# Shaping a nanobody against a DUF1330 protein

Our target is a bacterial protein containing a DUF1330 domain. The site we are looking at spans a helix, the neighbouring strands and their loops.

Here is the target: MASAYIVFVRERSVDGDALAHYSALVPPTFAGRNVNFHVAYGRQEVLEGPKADGVVVLEFESWDEARRWYDSPEYQAAIPVRQGGATFRAILVEGTA

And here is our starting nanobody: DVQLVESGGGLVQPGGSLRLSCAASGRTSSIYEMGWFRQAPGKAREFVVAINWNGGTQDAVSLEGRFTISRDNAKNTVYLQINSLRPEDTAVYYCASIVRPVFPFYPTVENFDYWGQGTLVTVSS

A model of the two together, with the target as the first chain:
Amino acid sequence: MASAYIVFVRERSVDGDALAHYSALVPPTFAGRNVNFHVAYGRQEVLEGPKADGVVVLEFESWDEARRWYDSPEYQAAIPVRQGGATFRAILVEGTA
Amino acid sequence: DVQLVESGGGLVQPGGSLRLSCAASGRTSSIYEMGWFRQAPGKAREFVVAINWNGGTQDAVSLEGRFTISRDNAKNTVYLQINSLRPEDTAVYYCASIVRPVFPFYPTVENFDYWGQGTLVTVSS
């Protein structure tokens, strides 16, 4: 079963207090899950397209595991806080392996 | 232990620029992120900018990109460049470090383990 990835691109940040609140809500949502952080706001350069304030790439064991995390009550409760802080693109993709 | 020493504060005129330095010493190989915070009189310490171990930077949403951070790994030093200074930028500026493998999505005071003594920046009115 191929790994799955969720790519978060933070596009425009508007409320630092909301982003700080979101930052505190997220770590517990990973409890009991096998999640690997491949990218977490590292050095970046936008080669084409709109400005981005940061990128996160999470790896899950499978598509279904990624969906379960995203749809979890804990993460769903964090989404409005995240969206109050910035606009994001959140894209789930299947890996090649 | 990590020790942090800020320097470069002083009196500047509005519209001017200033560069602050923070030299790290001690167990510097344990540093995952360094950042700058500031505290104006009577206010809470607030996030300014940070740089993590892989070169990613974040800046406070409210500061509109006037503050930039850079790092000289050979000297274990980070710099804060402050441009277009305004009277409301008057504050004590603190350097801070995270020495745990923590990846805050937005840096807060509670994320940081070691702090410098601060350096005063005064922007004349």

Numbering is sequential along each chain, with no antibody scheme. Every structure and binding outcome here is a model's computed estimate, not a measurement.

At the start, the binder's CDR3 lies against the helix and strands, while its CDR2 hydrogen-bonds to target Arg10 and Tyr41. Each round makes one or more swaps in the best design so far, the incumbent.

## Round 1: Gly56→Val, Pro104→His, Tyr106→Glu

Binder Gly56 grazes the target's Tyr41–Arg43 loop, Pro104 brushes target Ser23 and Tyr41, and Tyr106 rests on target Gly16, Leu19 and Ala20. Against the incumbent, the predicted outcome is a large loss. The model cannot place this variant reliably. A charge on that nonpolar patch may be costly, but any of the swaps could be responsible.

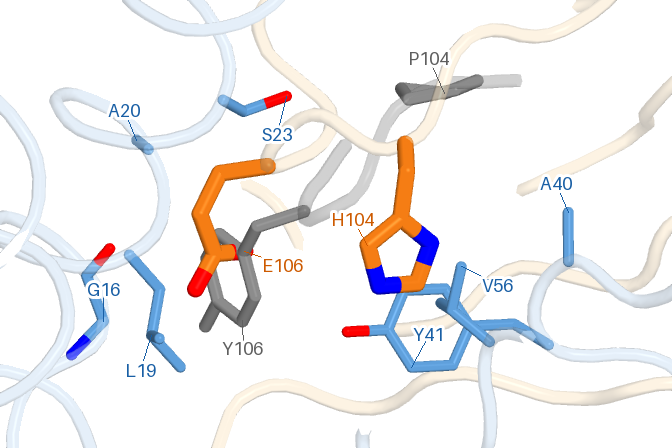
Tyr106→Glu and Pro104→His, laid onto the earlier pose near target Leu19, Ala20 and Tyr41, with old side chains gray, new ones orange and target residues blue. Throughout, dashed lines are the polar contacts of just the one model drawn; the text goes by what most predictions agree on, which may be fewer bonds.

## Round 2: Asn52→His, Asn54→Ala

In CDR2, Asn52 hydrogen-bonds to the target's Tyr41 backbone, and Asn54 skims target Gly42 and Arg43. Per the model, binding moves downward, and the pose is uncertain. Perhaps histidine cannot reproduce that backbone bond.

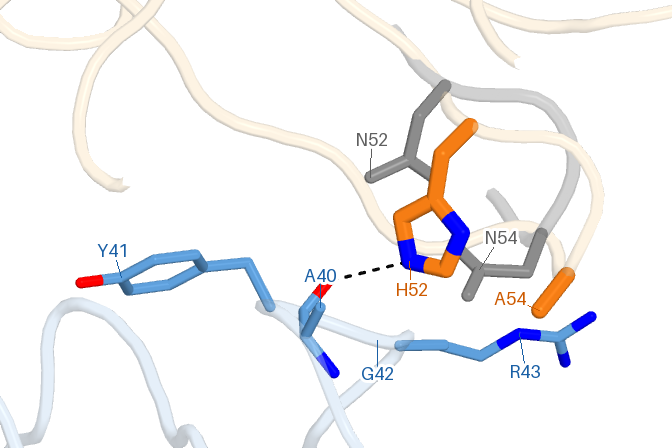
Asn52→His and Asn54→Ala beside target Ala40 through Arg43.

## Round 3: Thr57→Asn, Thr108→Asp

Binder Thr57 lightly contacts target Tyr41, and Thr108 sits on target Ala20. In this mutant, predicted binding is greatly diminished, with no dependable pose. Aspartate plausibly makes a poor partner for alanine's methyl group, though neither swap is tested alone.

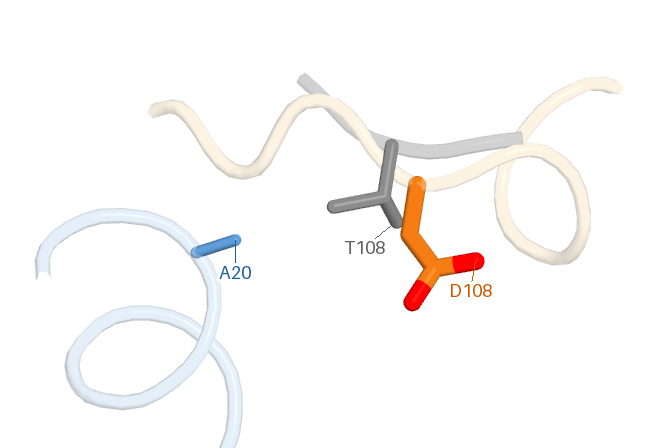
Thr108→Asp, overlaid on the earlier pose beside target Ala20.

## Round 4: Tyr106→Arg

Now only binder Tyr106 changes, the ring covering target Gly16, Leu19 and Ala20. The computed consequence is much weaker binding. We have no trustworthy pose, but I infer that this patch prefers a flat ring to a flexible, charged chain.

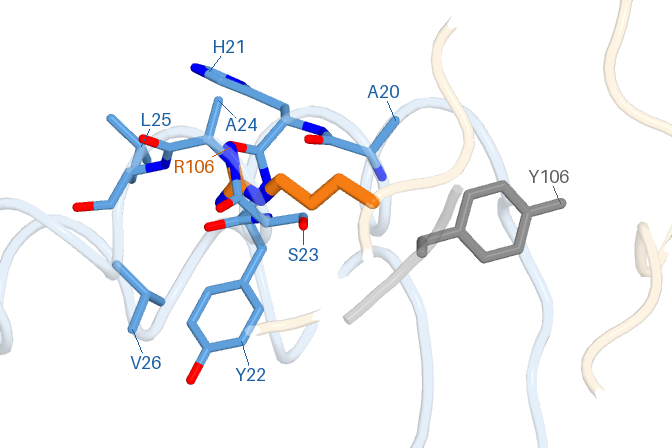
Tyr106→Arg, overlaid on the earlier pose along target Ala20 through Val26.

## Round 5: Gly56→Asn

Binder Gly56 just reaches the target's Tyr41–Arg43 loop. Compared with the incumbent, the modelled outcome is a heavy loss, and no pose is convincing. There may be no room for a side chain, or CDR2 may need glycine's backbone freedom.

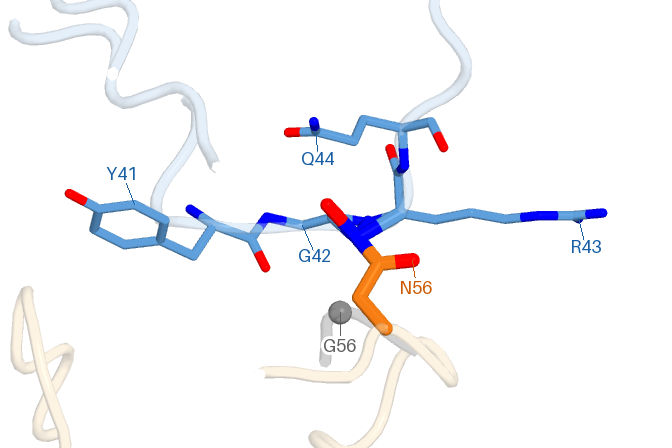
Gly56→Asn beside target Tyr41 through Gln44.

## Round 6: Asn54→Thr

Binder Asn54 sits at the edge of the interface, brushing target Gly42 and Arg43. The model moves binding upward, and we have a new incumbent. Threonine touches those residues just as lightly. Elsewhere, binder Asn52 gains a hydrogen bond to the target's Ala40 backbone, while binder Phe105 loses its backbone bond to target Arg10. The branched side chain may help by reshaping CDR2.

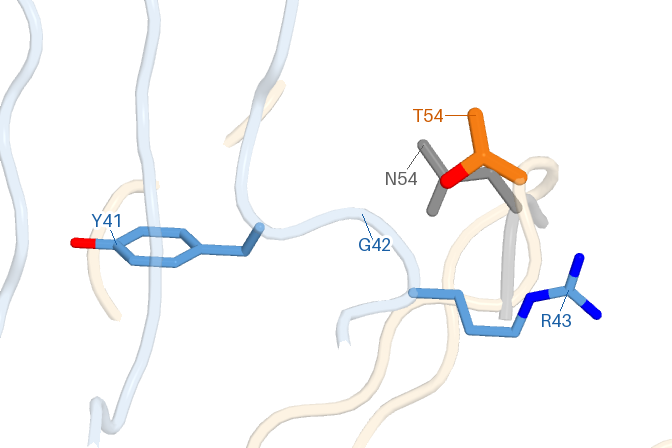
Asn54→Thr beside target Tyr41, Gly42 and Arg43.

## Round 7: Val99→Thr

Val99, in CDR3, has no lasting contact with the target. In the mutant, predicted binding is roughly preserved. Threonine, similar in shape, makes no steady contact either, and the incumbent stays.

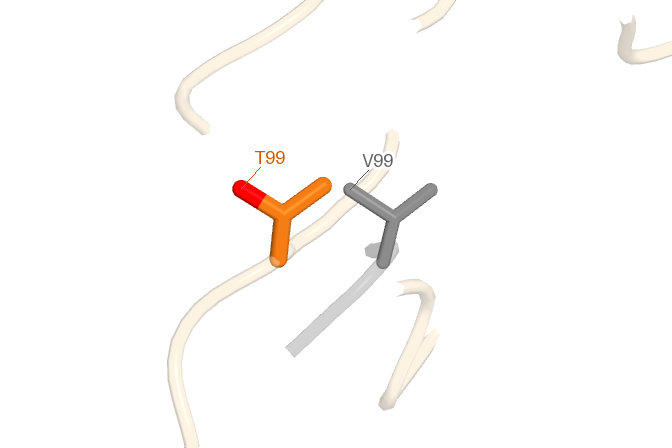
Val99→Thr, with no target residue near enough to draw.

## Round 8: Gly55→Ser, Pro104→Phe, Phe105→Ala

Binder Gly55 grazes target Arg43, and Pro104 grazes target Ser23 and Tyr41. Binder Phe105 nestles among target Tyr22, Ser23, Val26, Phe37, Tyr41 and Val56. The predicted consequence is sharply weakened binding, without a reliable pose. Alanine probably leaves that hydrophobic pocket underfilled, though the other swaps may contribute.

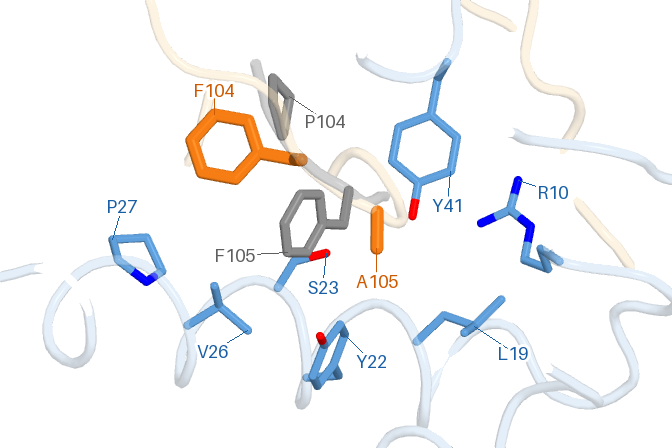
Phe105→Ala and Pro104→Phe near target Tyr22, Ser23, Val26 and Tyr41.

## Round 9: Phe103→Pro, Phe105→Leu

Binder Phe103 leans on target Ala40, while Phe105 fills the pocket we just saw. Relative to the incumbent, the computed outcome is a gain, so both swaps carry forward.

Pro103 now meets target Phe30 and Phe37, and Leu105 meets target Tyr22, Ser23, Val26 and Pro27. Binder Pro104 settles onto target Phe37 and Ala40, and binder Thr57 forms a backbone hydrogen bond with target Tyr41. Leucine keeps the contact hydrophobic and proline may stiffen the loop, but we cannot divide the credit.

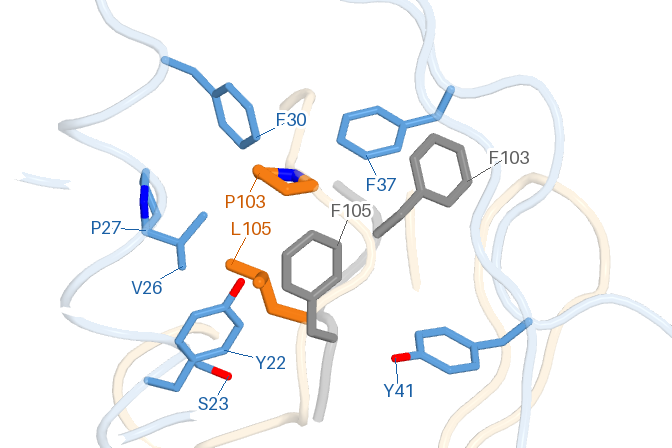
Phe105→Leu and Phe103→Pro near target Val26, Pro27, Phe30 and Phe37.

## Round 10: Asn52→Phe, Tyr106→Met

Binder Asn52 bonds to the target's Ala40 backbone. Binder Tyr106 covers its helical patch, with a backbone bond to target Ser23. Per the model, binding drops steeply, and the placement becomes uncertain. Phenylalanine cannot make asparagine's hydrogen bond and methionine has no ring, so either could matter.

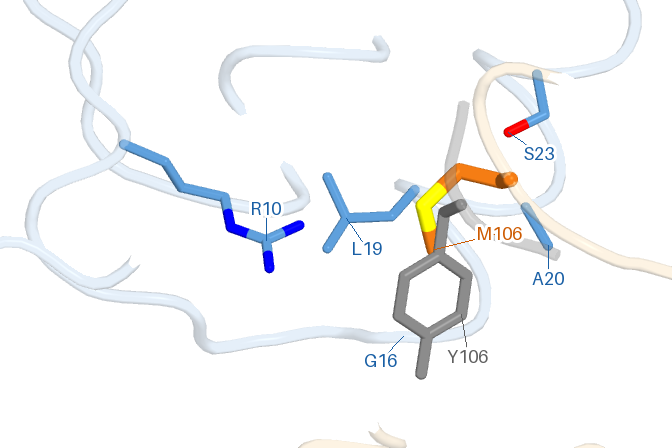
Tyr106→Met, overlaid on the earlier pose near target Gly16, Leu19, Ala20 and Ser23.

## Round 11: Asn52→Ile, Thr108→His

Again binder Asn52 holds the target's Ala40 backbone, while Thr108 rests on target Ala20. This mutant's expected binding is diminished. His108 keeps its contact, but Ile52 only skims target Ala40 through Gly42. Binder Val61 and Leu105 gain contacts, yet Thr57 loses its backbone bond and Pro103 leaves target Phe30 and Phe37. Losing the polar anchor may shift the whole binder.

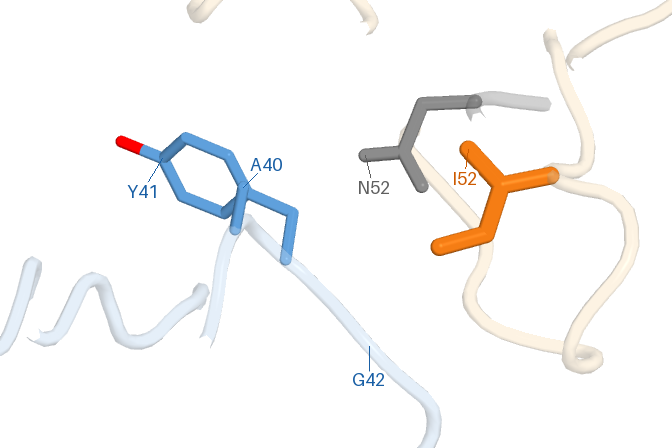
Asn52→Ile beside target Ala40, Tyr41 and Gly42.

## Round 12: Thr54→Asp, Pro104→Phe, Leu105→Trp

In this incumbent, Thr54 bonds to the target's Ala40 backbone, Pro104 lies against target Phe37, Ala40, Tyr41 and Val56, and Leu105 lies along the helix. The modelled consequence is far weaker binding.

Asp54 merely brushes the target loop, Phe104 keeps only target Tyr41, and Trp105 meets target Val26, Pro27 and Phe37. Binder Asn52 and Thr57 lose their hydrogen bonds too. Two bulky neighbours may be prying the interface apart.

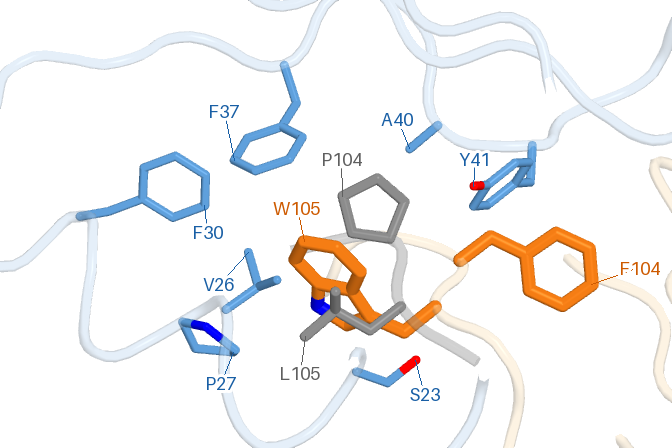
Leu105→Trp and Pro104→Phe near target Val26, Pro27, Phe37 and Tyr41.

## Round 13: Ile98→Asp, Val99→Thr, Pro104→Ile

In CDR3, Ile98 and Val99 have no steady target partner, while Pro104 has the contacts just described. The predicted outcome is a gain over the incumbent, and all three swaps stay.

Asp98 and Thr99 remain out of contact, and Ile104 only grazes target Tyr41. Binder Asn52 and Leu105 pick up target Tyr41, and Pro103 trades target Phe30 for Ala40. The binder's Thr57 bond goes, as does Leu105's contact with target Pro27. These mixed changes don't clearly explain the gain.

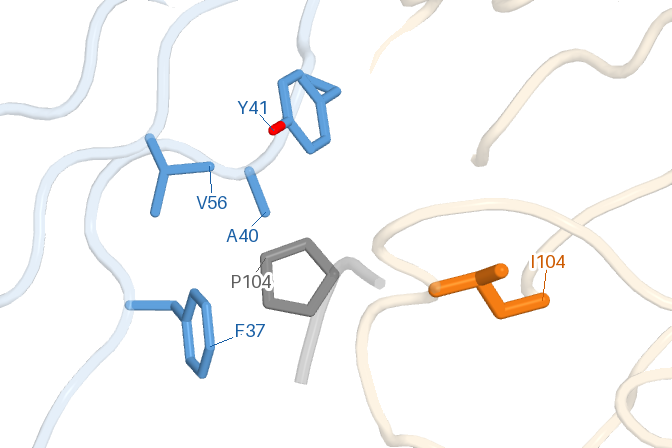
Pro104→Ile near target Phe37, Ala40, Tyr41 and Val56.

## Round 14: Gly55→Arg, Tyr106→Ile

Binder Gly55 brushes target Arg43, and Tyr106 still covers target Gly16, Leu19 and Ala20. According to the model, binding moves far downward, leaving no credible pose. Repulsion between arginines and loss of the ring are both reasonable suspects.

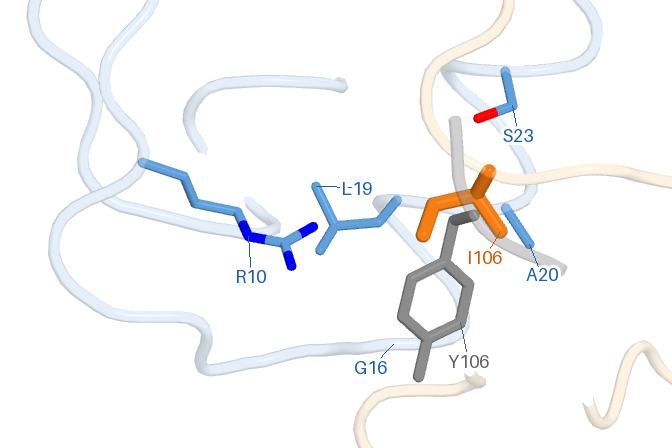
Tyr106→Ile near target Gly16, Leu19, Ala20 and Ser23.

## Round 15: Tyr32→Lys

Tyr32, in CDR1, makes no persistent target contact. The mutant's computed binding is about the same, so the incumbent stays. Lys32 also finds no partner, although a backbone hydrogen bond appears between binder Thr54 and target Arg43.

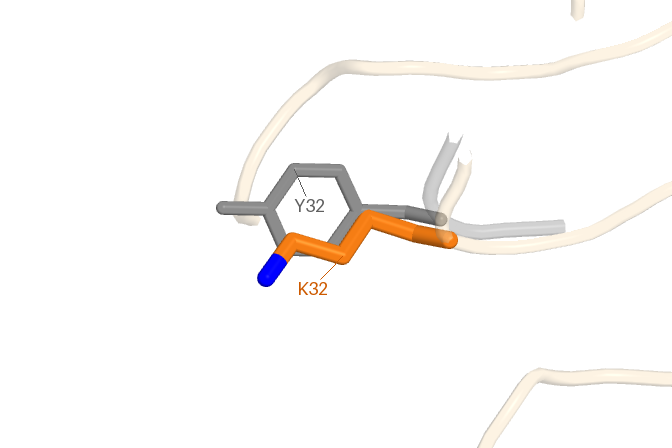
Tyr32→Lys, with no target residue within drawing range.

## Round 16: Trp53→Asp

Trp53, in CDR2, has no stable contact with the target. The predicted consequence is strengthened binding, and the swap is kept. Asp53 makes no steady contact either. Binder Thr54 gains the backbone bond to target Arg43, and binder Gln58 comes off target Tyr41. That same bond brought no clear benefit in the previous round, so the contacts alone don't explain this result.

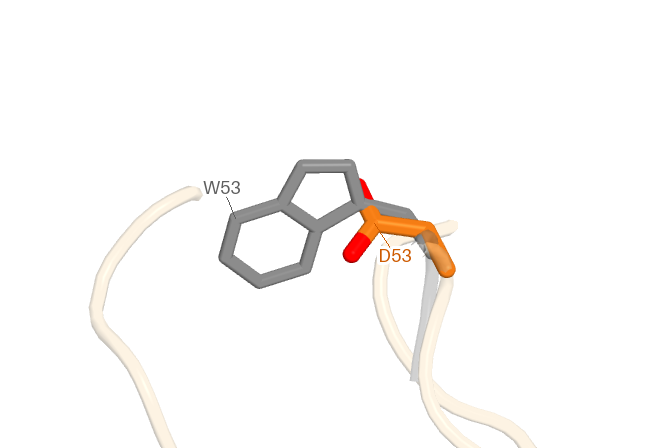
Trp53→Asp, with no target residue close enough to show.

## The resulting design

Our overall best carries Trp53→Asp, Asn54→Thr, Ile98→Asp, Val99→Thr, Phe103→Pro, Pro104→Ile and Phe105→Leu. It is predicted to bind far better than the start, with a confidently modelled interface.

Here is its sequence: DVQLVESGGGLVQPGGSLRLSCAASGRTSSIYEMGWFRQAPGKAREFVVAINDTGGTQDAVSLEGRFTISRDNAKNTVYLQINSLRPEDTAVYYCASDTRPVPILYPTVENFDYWGQGTLVTVSS

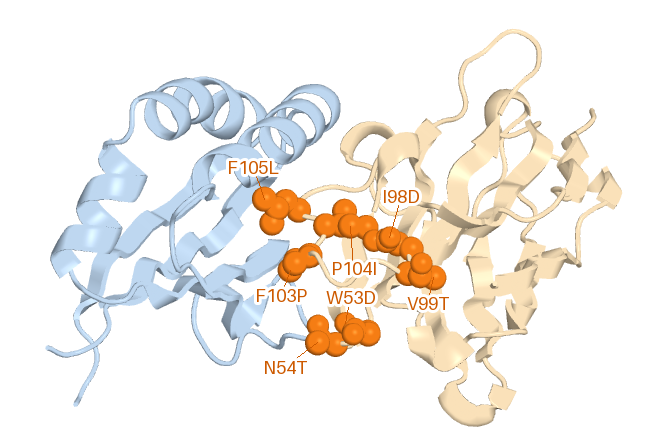
The final complex, with the target pale blue, the binder pale orange and side chains that differ from the start as orange spheres.

## What this target wants from a binder

Along the helix, the predictions favor an aromatic ring at binder position 106, covering target Gly16, Leu19 and Ala20. Every variant lacking that tyrosine fares much worse, though only arginine is tested alone. Nearby they favor a small, neutral Thr108, and the hydrophobic pairing of binder Pro103, on target Phe37 and Ala40, with Leu105, on target Ser23, Val26 and Tyr41.

Along target Ala40 through Arg43, they favor hydrogen bonds to the backbone from compact polar residues, binder Asn52 and Thr54. Binder Gln58 on target Arg10 and framework Val61 on target Ser13, Val14 and Gly16 complete the interface, though neither is varied.

So the predictions argue against replacing binder Tyr106 or Gly56. More tentatively, since these swaps come in groups, they discourage replacing binder Asn52 or Gly55, putting aspartate at 108 or an aromatic ring at 104, and making 105 as small as alanine or as large as tryptophan.